Scientist: The target is a DUF504 domain-containing protein from Nitrososphaerota, possibly just one domain of it. The site spans strands, loops and helices, and the binder is a nanobody.

Target sequence: MARKGRLEEIFSKALYADDAALYSVSYRDFENIVEVSLPEFVSLSENLQVIPQNRIVLVKKGNQILYRKHGY

Starting nanobody: QVQLQESGGGLVQPGGSLRLSCAASGFTFSIISMRWYRQAPGEEREFVAFIVIKIGLINYADSVKGRFTISRDNGKNTLYLQMNSLKPEDTAVYFCVANNFAFGYSWGQGTQVTVSS

Co-folded model of the target and the binder:
């Protein structure tokens, strides 16, 4: 099971079957980890096109971890 | 590709102000974030300020909070750093950095800021 497919499933459920504003995405930008809401991430990544998925290190709903990049 | 050109550095007295500019050119539509770093002689580069362009999220290093303000010009790809209440420890070469994940990180050549009596 590829991590890429798992993130796509999480995002699809969050955007279409749940309240996306309850989700956060953390991604690496140079030396910084940037945490934003899922709607903000969709906006800044141009609907998940311009930020490679391998830069995503954590996805949460509230305090529940849904995805954690191996080694993070 | 993105090219970055810093300007606005110089010599200023303690307590003074300077405004740094970073002009971006090339494929600037794809820039996701920009930031300022600084480096004093014999020291490692130090993070100063960061902005996520599209959503306007901003972070500062603790050492500059309340004194420095990062901003950008609407319609132009120019990043600014307004530096107020300058101290001798702010003396450094200041670098602008832009991130586009497809093209990677682009660095400017740096501009010298010297805070001295």
């Amino acid at each position: 099971m590829a991590r890429k497919g798992r993130l796509e499933e999480i995002f699809s459920k969050a955007l279409y079957a749940d309240d996306a504003a309850l989700y956060s995405v953390s991604y690496r930008d140079f030396e910084n980890i940037v945490e934003v809401s899922l709607p903000e991430f969709v906006s800044l990544s141009e609907n998940l096109q311009v930020i490679p998925q391998n830069r995503i290190v954590l996805v949460k709903k509230g305090n529940q971890i849904l995805y954690r990049k191996h080694g993070y | 590709q993105v090219q970055l050109q810093e300007s606005g550095g110089g010599l200023v007295q303690p307590g003074g102000s300077l405004r740094l500019s970073c002009a971006a050119s090339g494929f600037t539509f794809s820039i996701i974030s920009m930031r300022w770093y600084r480096q004093a002689p014999g020291e490692e580069r130090e993070f100063v300020a960061f902005i996520v362009i599209k959503i306007g999220l901003i972070n500062y290093a603790d050492s500059v909070k309340g004194r420095f303000t990062i901003s950008r010009d609407n319609g132009k790809n120019t990043l600014y750093l307004q530096m107020n209440s300058l101290k001798p420890e702010d003396t450094a070469v200041y670098f602008c950095v832009a991130n586009n994940f497809a093209f990677g990180y682009s660095w400017g050549q740096g501009t010298q800021v010297t805070v001295s009596s």

Colleague: Structures and binding effects alike are computed, so they may be mistaken. Numbering is sequential along each chain, with no antibody scheme. Each step edits the parent, the best design so far.

Scientist: The first step is R35H, in CDR1. Arg35 forms a salt bridge with target Asp29, hydrogen-bonds to its backbone and to Asn32, and rests on Phe30. What happens?

Colleague: The edit is predicted to improve binding and is kept. His35 only hydrogen-bonds to Asp29, but binder Arg45 gains a salt bridge with target Glu31, and binder Phe50 shifts from Asp29 to Asn32. The smaller side chain may let its neighbors settle better.

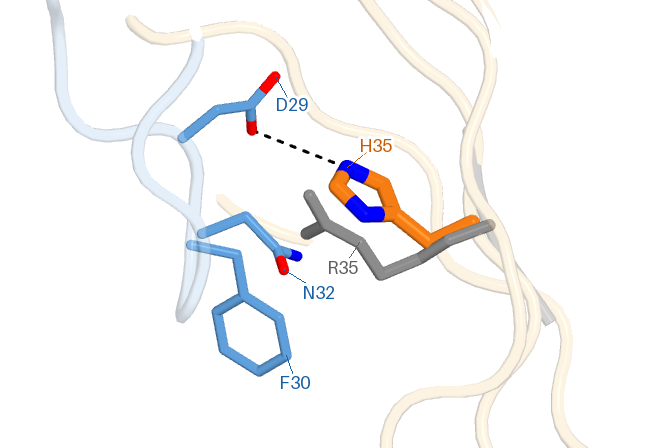
R35H beside Asp29, Phe30 and Asn32, with the old side chain gray, the new one orange and target residues blue. Only one of the repeated predictions is pictured each time, with dashes for its possible hydrogen bonds; only those that persist from model to model count as bonds in the text.

Scientist: And Y105K, in CDR3? Tyr105 lies against target Phe30 and hydrogen-bonds to its backbone and to Arg55.

Colleague: Predicted affinity falls sharply, and no reliable pose emerges. Lysine may put an unwelcome positive charge near Arg55.

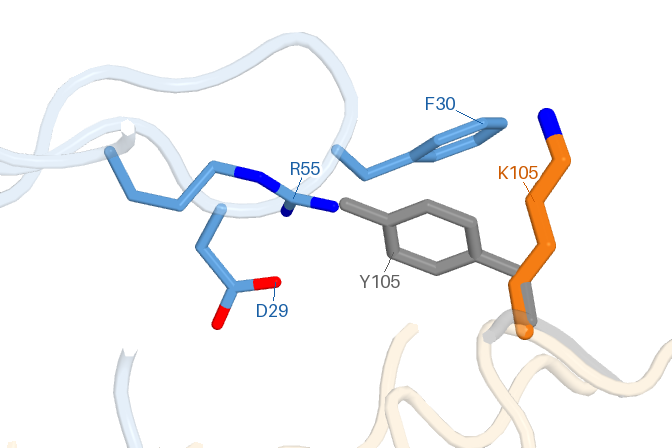
Y105K with target Asp29, Phe30 and Arg55.

Scientist: What about L57W/Y105F? Leu57, in CDR2, grazes target Val34, Glu35 and Val36, while Tyr105 holds Phe30 and Arg55.

Colleague: The pair is expected to hurt badly, leaving the binder's placement uncertain. Tryptophan adds bulk and phenylalanine lacks the hydroxyl, so either could be responsible.

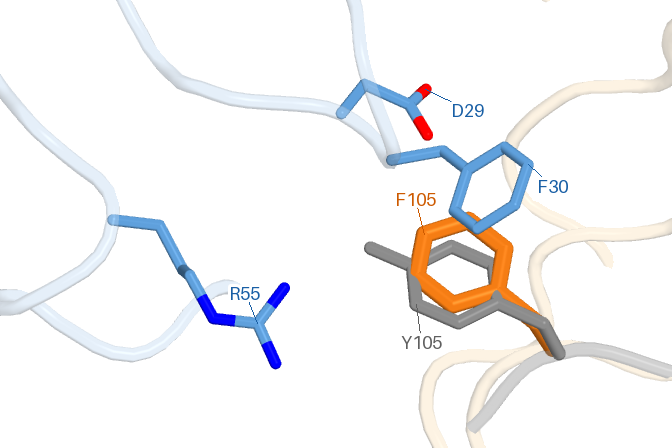
Y105F near target Asp29, Phe30 and Arg55.

Scientist: Next is I32V/F101W. Ile32, in CDR1, brushes target Leu44, Val50 and Ile51. Phe101, in CDR3, nestles among target Tyr27, Asp29, Ile51, Pro52 and Arg55.

Colleague: Predicted affinity decreases. Val32 grazes only Leu44, Trp101 trades Asp29 and Ile51 for Val50, and binder Lys54 and Ile55 stop packing against Leu44. The larger ring may displace CDR2, though the valine could contribute.

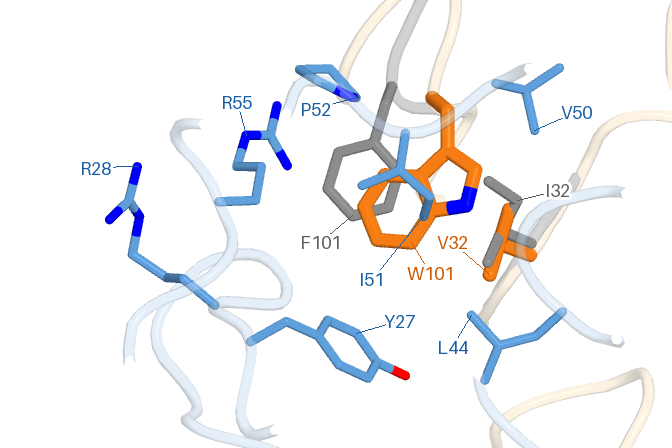
I32V/F101W among target Tyr27, Leu44, Val50, Ile51, Pro52 and Arg55.

Scientist: How does F101L/Y105F fare? It replaces the ring beside target Tyr27 and Pro52 and the tyrosine on Phe30.

Colleague: It is predicted to destabilize the complex severely, with no dependable pose. Two CDR3 contact points change together, so this step cannot apportion blame.

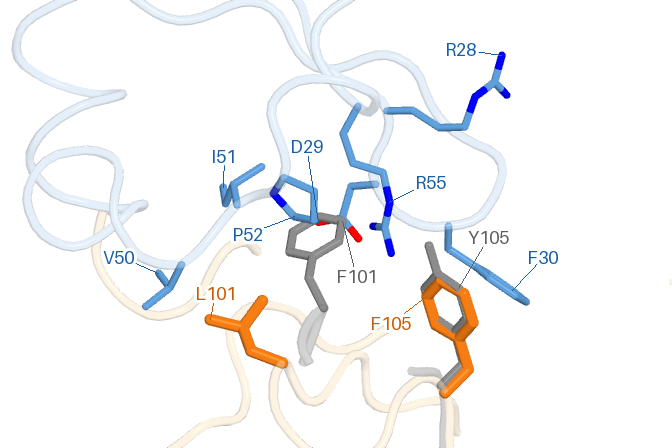
F101L/Y105F with target Phe30, Ile51, Pro52 and Arg55.

Scientist: And I32V/K54L? Ile32 lightly touches target Leu44, Val50 and Ile51. Lys54, in CDR2, lies along Ser43 and Leu44 and hydrogen-bonds to the Ser43 backbone.

Colleague: This is predicted to impair binding greatly, and the binder finds no convincing position. Leucine's side chain cannot make that hydrogen bond, a plausible cause, but the edits are not separated.

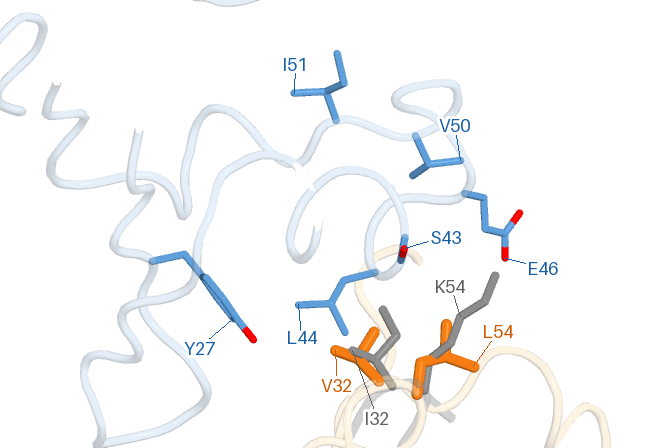
I32V/K54L near target Ser43, Leu44, Glu46 and Val50.

Scientist: What of F101L alone, replacing the ring against target Tyr27, Asp29, Ile51, Pro52 and Arg55?

Colleague: Predicted affinity falls steeply. Leu101 packs only against target Val50, and a new salt bridge from binder Lys54 to Glu46 does not compensate. This pocket seems to need a broad, flat ring.

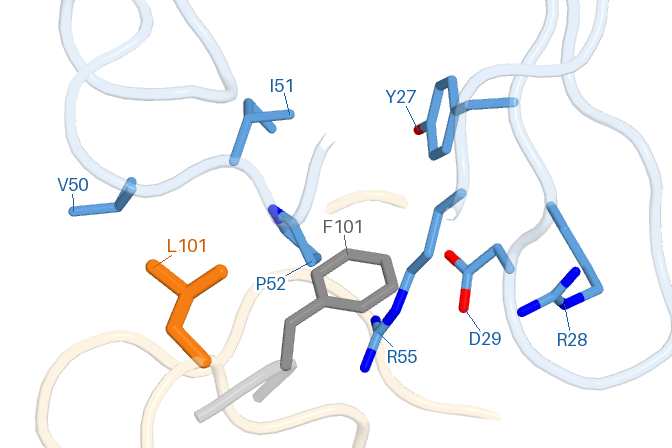
F101L amid target Tyr27, Val50, Ile51, Pro52 and Arg55.

Scientist: Then L57M/Y105W, changing the leucine that skims target Val34 through Val36 and the tyrosine contacting Phe30 and Arg55?

Colleague: It is expected to hurt considerably, and no trustworthy pose results. Tryptophan may crowd Phe30, though methionine's share is unknown.

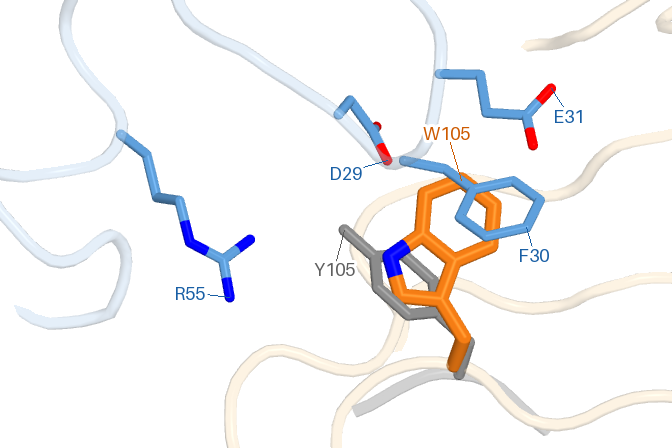
Y105W beside target Asp29, Phe30, Glu31 and Arg55.

Scientist: N99G removes a CDR3 side chain that hydrogen-bonds to target Asp29. Does it matter?

Colleague: Predicted affinity is about unchanged, and the parent stays. Gly99 makes no lasting contact and His35 loses its bond to Asp29, but binder Tyr105 gains one there. That rearrangement may offset the losses.

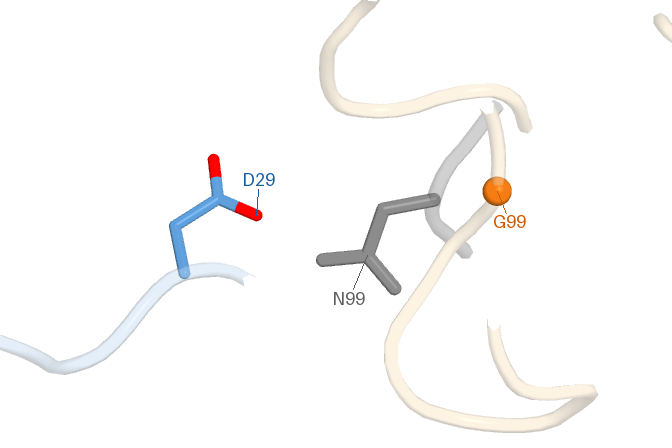
N99G next to target Asp29.

Scientist: Ser33, in CDR1, also hydrogen-bonds to target Asp29. What does S33L do?

Colleague: It is predicted to destabilize the complex greatly, leaving the pose unresolved. Leucine probably removes a needed polar partner and may crowd the carboxylate.

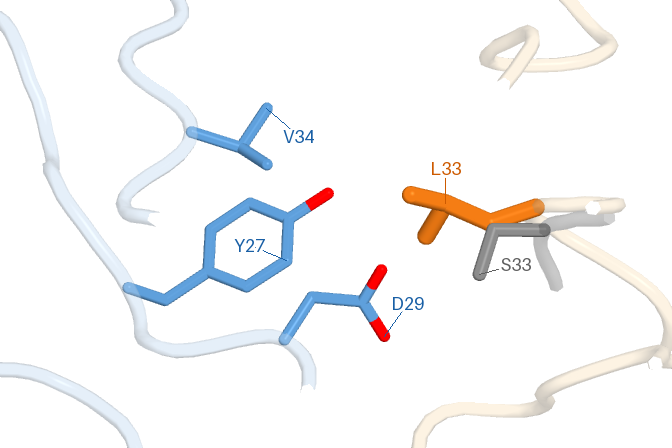
S33L with target Tyr27, Asp29 and Val34.

Scientist: And Y105V, replacing the tyrosine that covers target Phe30 and bonds to its backbone and Arg55?

Colleague: Predicted affinity rises, making this the new parent. Val105 still packs against Phe30, and binder Val97 joins it. Tyrosine's hydrogen bonds appear dispensable, perhaps because a compact hydrophobic group lets Phe30 sit more snugly.

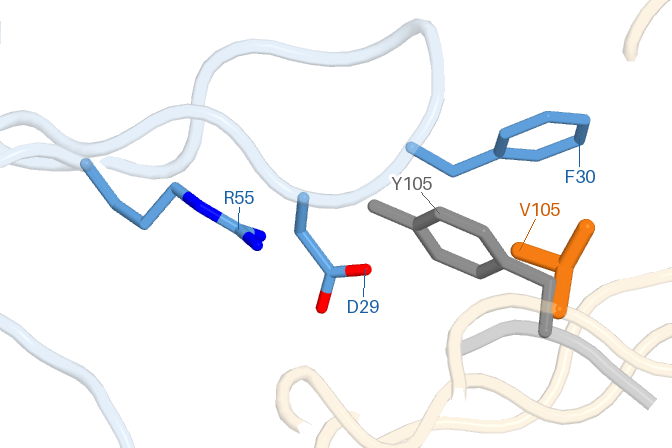
Y105V near target Asp29, Phe30 and Arg55.

Scientist: What about S33A, which drops the hydroxyl bonded to target Asp29?

Colleague: It is predicted to impair binding severely. Ala33 hardly reaches Asp29, and binder Tyr37 loses its packing against Glu31. Both smaller and larger nonpolar replacements fare poorly, suggesting that the hydroxyl itself matters.

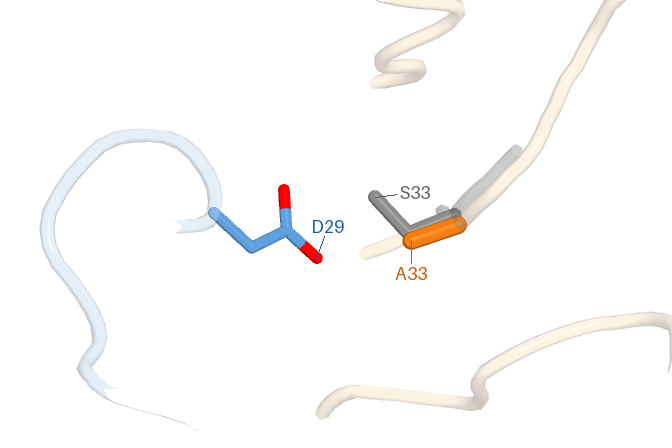
S33A beside target Asp29.

Scientist: Next is F50I/K54R, in CDR2. Phe50 rests on target Asn32 and Val34, while Lys54 holds Ser43 and Leu44.

Colleague: The combination is expected to hurt. Arg54 keeps the backbone bond and adds a salt bridge with target Glu46, but Ile50 leaves Asn32 and Val34 for Asp29. Lost aromatic packing may outweigh the bridge, though neither edit appears alone.

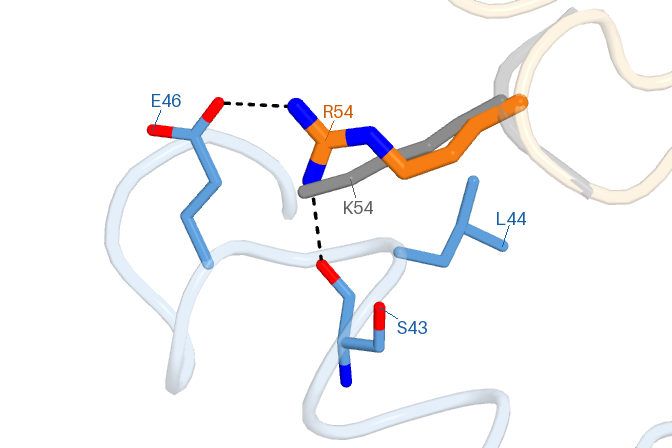
K54R with target Ser43, Leu44 and Glu46.

Scientist: Binder Ile32 now packs against target Val50. How does I32L compare?

Colleague: Predicted affinity holds about level, so the edit is not kept. Leu32 reaches both Val50 and Ile51, suggesting that this hydrophobic patch accepts either shape.

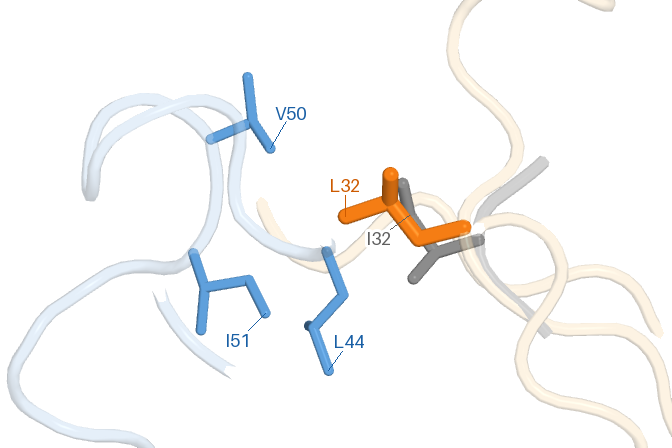
I32L near target Leu44, Val50 and Ile51.

Scientist: And V52I? Val52, in CDR2, makes only glancing contact with target Tyr27, Val34 and Leu44.

Colleague: It is expected to make little difference, and the parent stands. Ile52 packs against Val34, apparently for little gain.

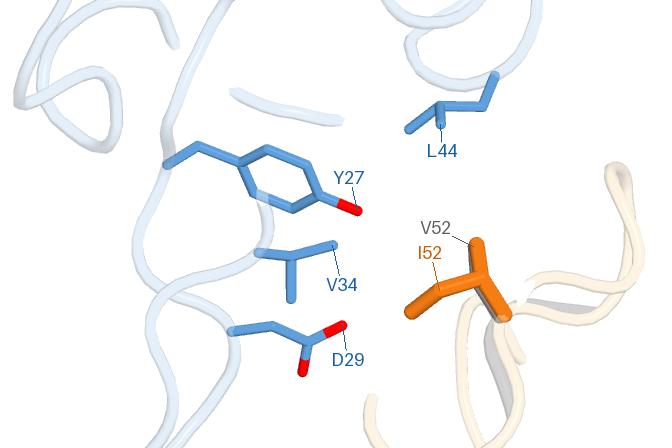
V52I among target Tyr27, Asp29, Val34 and Leu44.

Scientist: What about L57K/F101Y? Leu57 skims target Val34, Glu35 and Val36, and Phe101 sits among Tyr27, Asp29, Ile51, Pro52 and Arg55.

Colleague: Together they are predicted to stabilize the complex, and both are kept. Lys57 lies against Val34 and Val36, probably through its hydrocarbon stem. Tyr101 retains most of the ring's packing and adds a hydrogen bond to the backbone of target Arg28. Either edit, or both, could explain the gain.

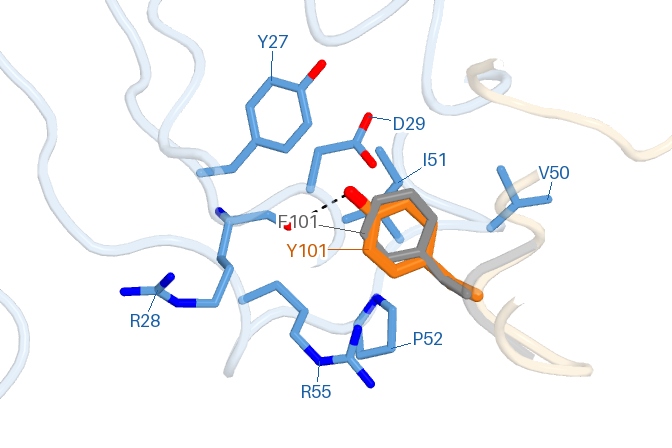
F101Y with target Tyr27, Arg28, Ile51, Pro52 and Arg55.

Scientist: Which design comes out best overall?

Colleague: The one carrying R35H/L57K/F101Y/Y105V. Its modelled interface is confident, and its predicted binding is far better than the starting design's.

Final nanobody: QVQLQESGGGLVQPGGSLRLSCAASGFTFSIISMHWYRQAPGEEREFVAFIVIKIGKINYADSVKGRFTISRDNGKNTLYLQMNSLKPEDTAVYFCVANNYAFGVSWGQGTQVTVSS

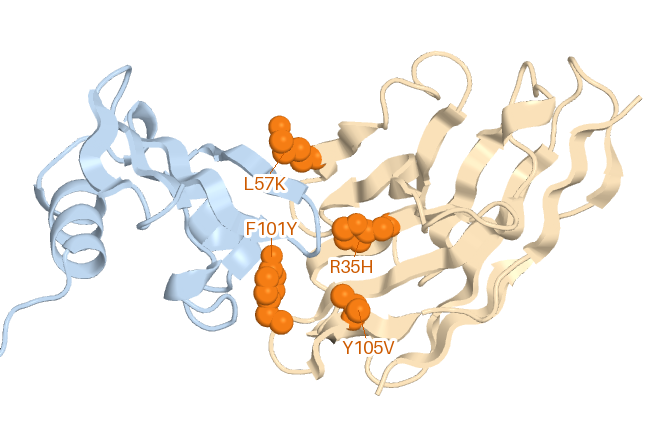
The whole final complex, with the target pale blue, the binder pale orange and side chains that differ from the start as orange spheres.

Scientist: So what does this target want from a binder?

Colleague: The predictions favor small polar partners for target Asp29: serine at binder position 33, and histidine over arginine at 35. Asn99 looks less essential. They favor a tyrosine or phenylalanine ring at 101, against target Tyr27, Ile51, Pro52 and Arg55. Target Phe30 suits a compact valine at 105, alongside binder Val97, Tyr37 and Trp107.

In CDR2, the favored design keeps Phe50 on target Asn32 and Val34, Lys54 on Ser43 and Leu44, and Lys57 on Val34 and Val36, though the evidence comes from paired edits. Extra packing at binder positions 32 and 52 is expected to add little. The predictions argue most clearly against nonpolar residues at 33, leucine at 101 and lysine at 105, and more tentatively against tryptophan at 101 or 105.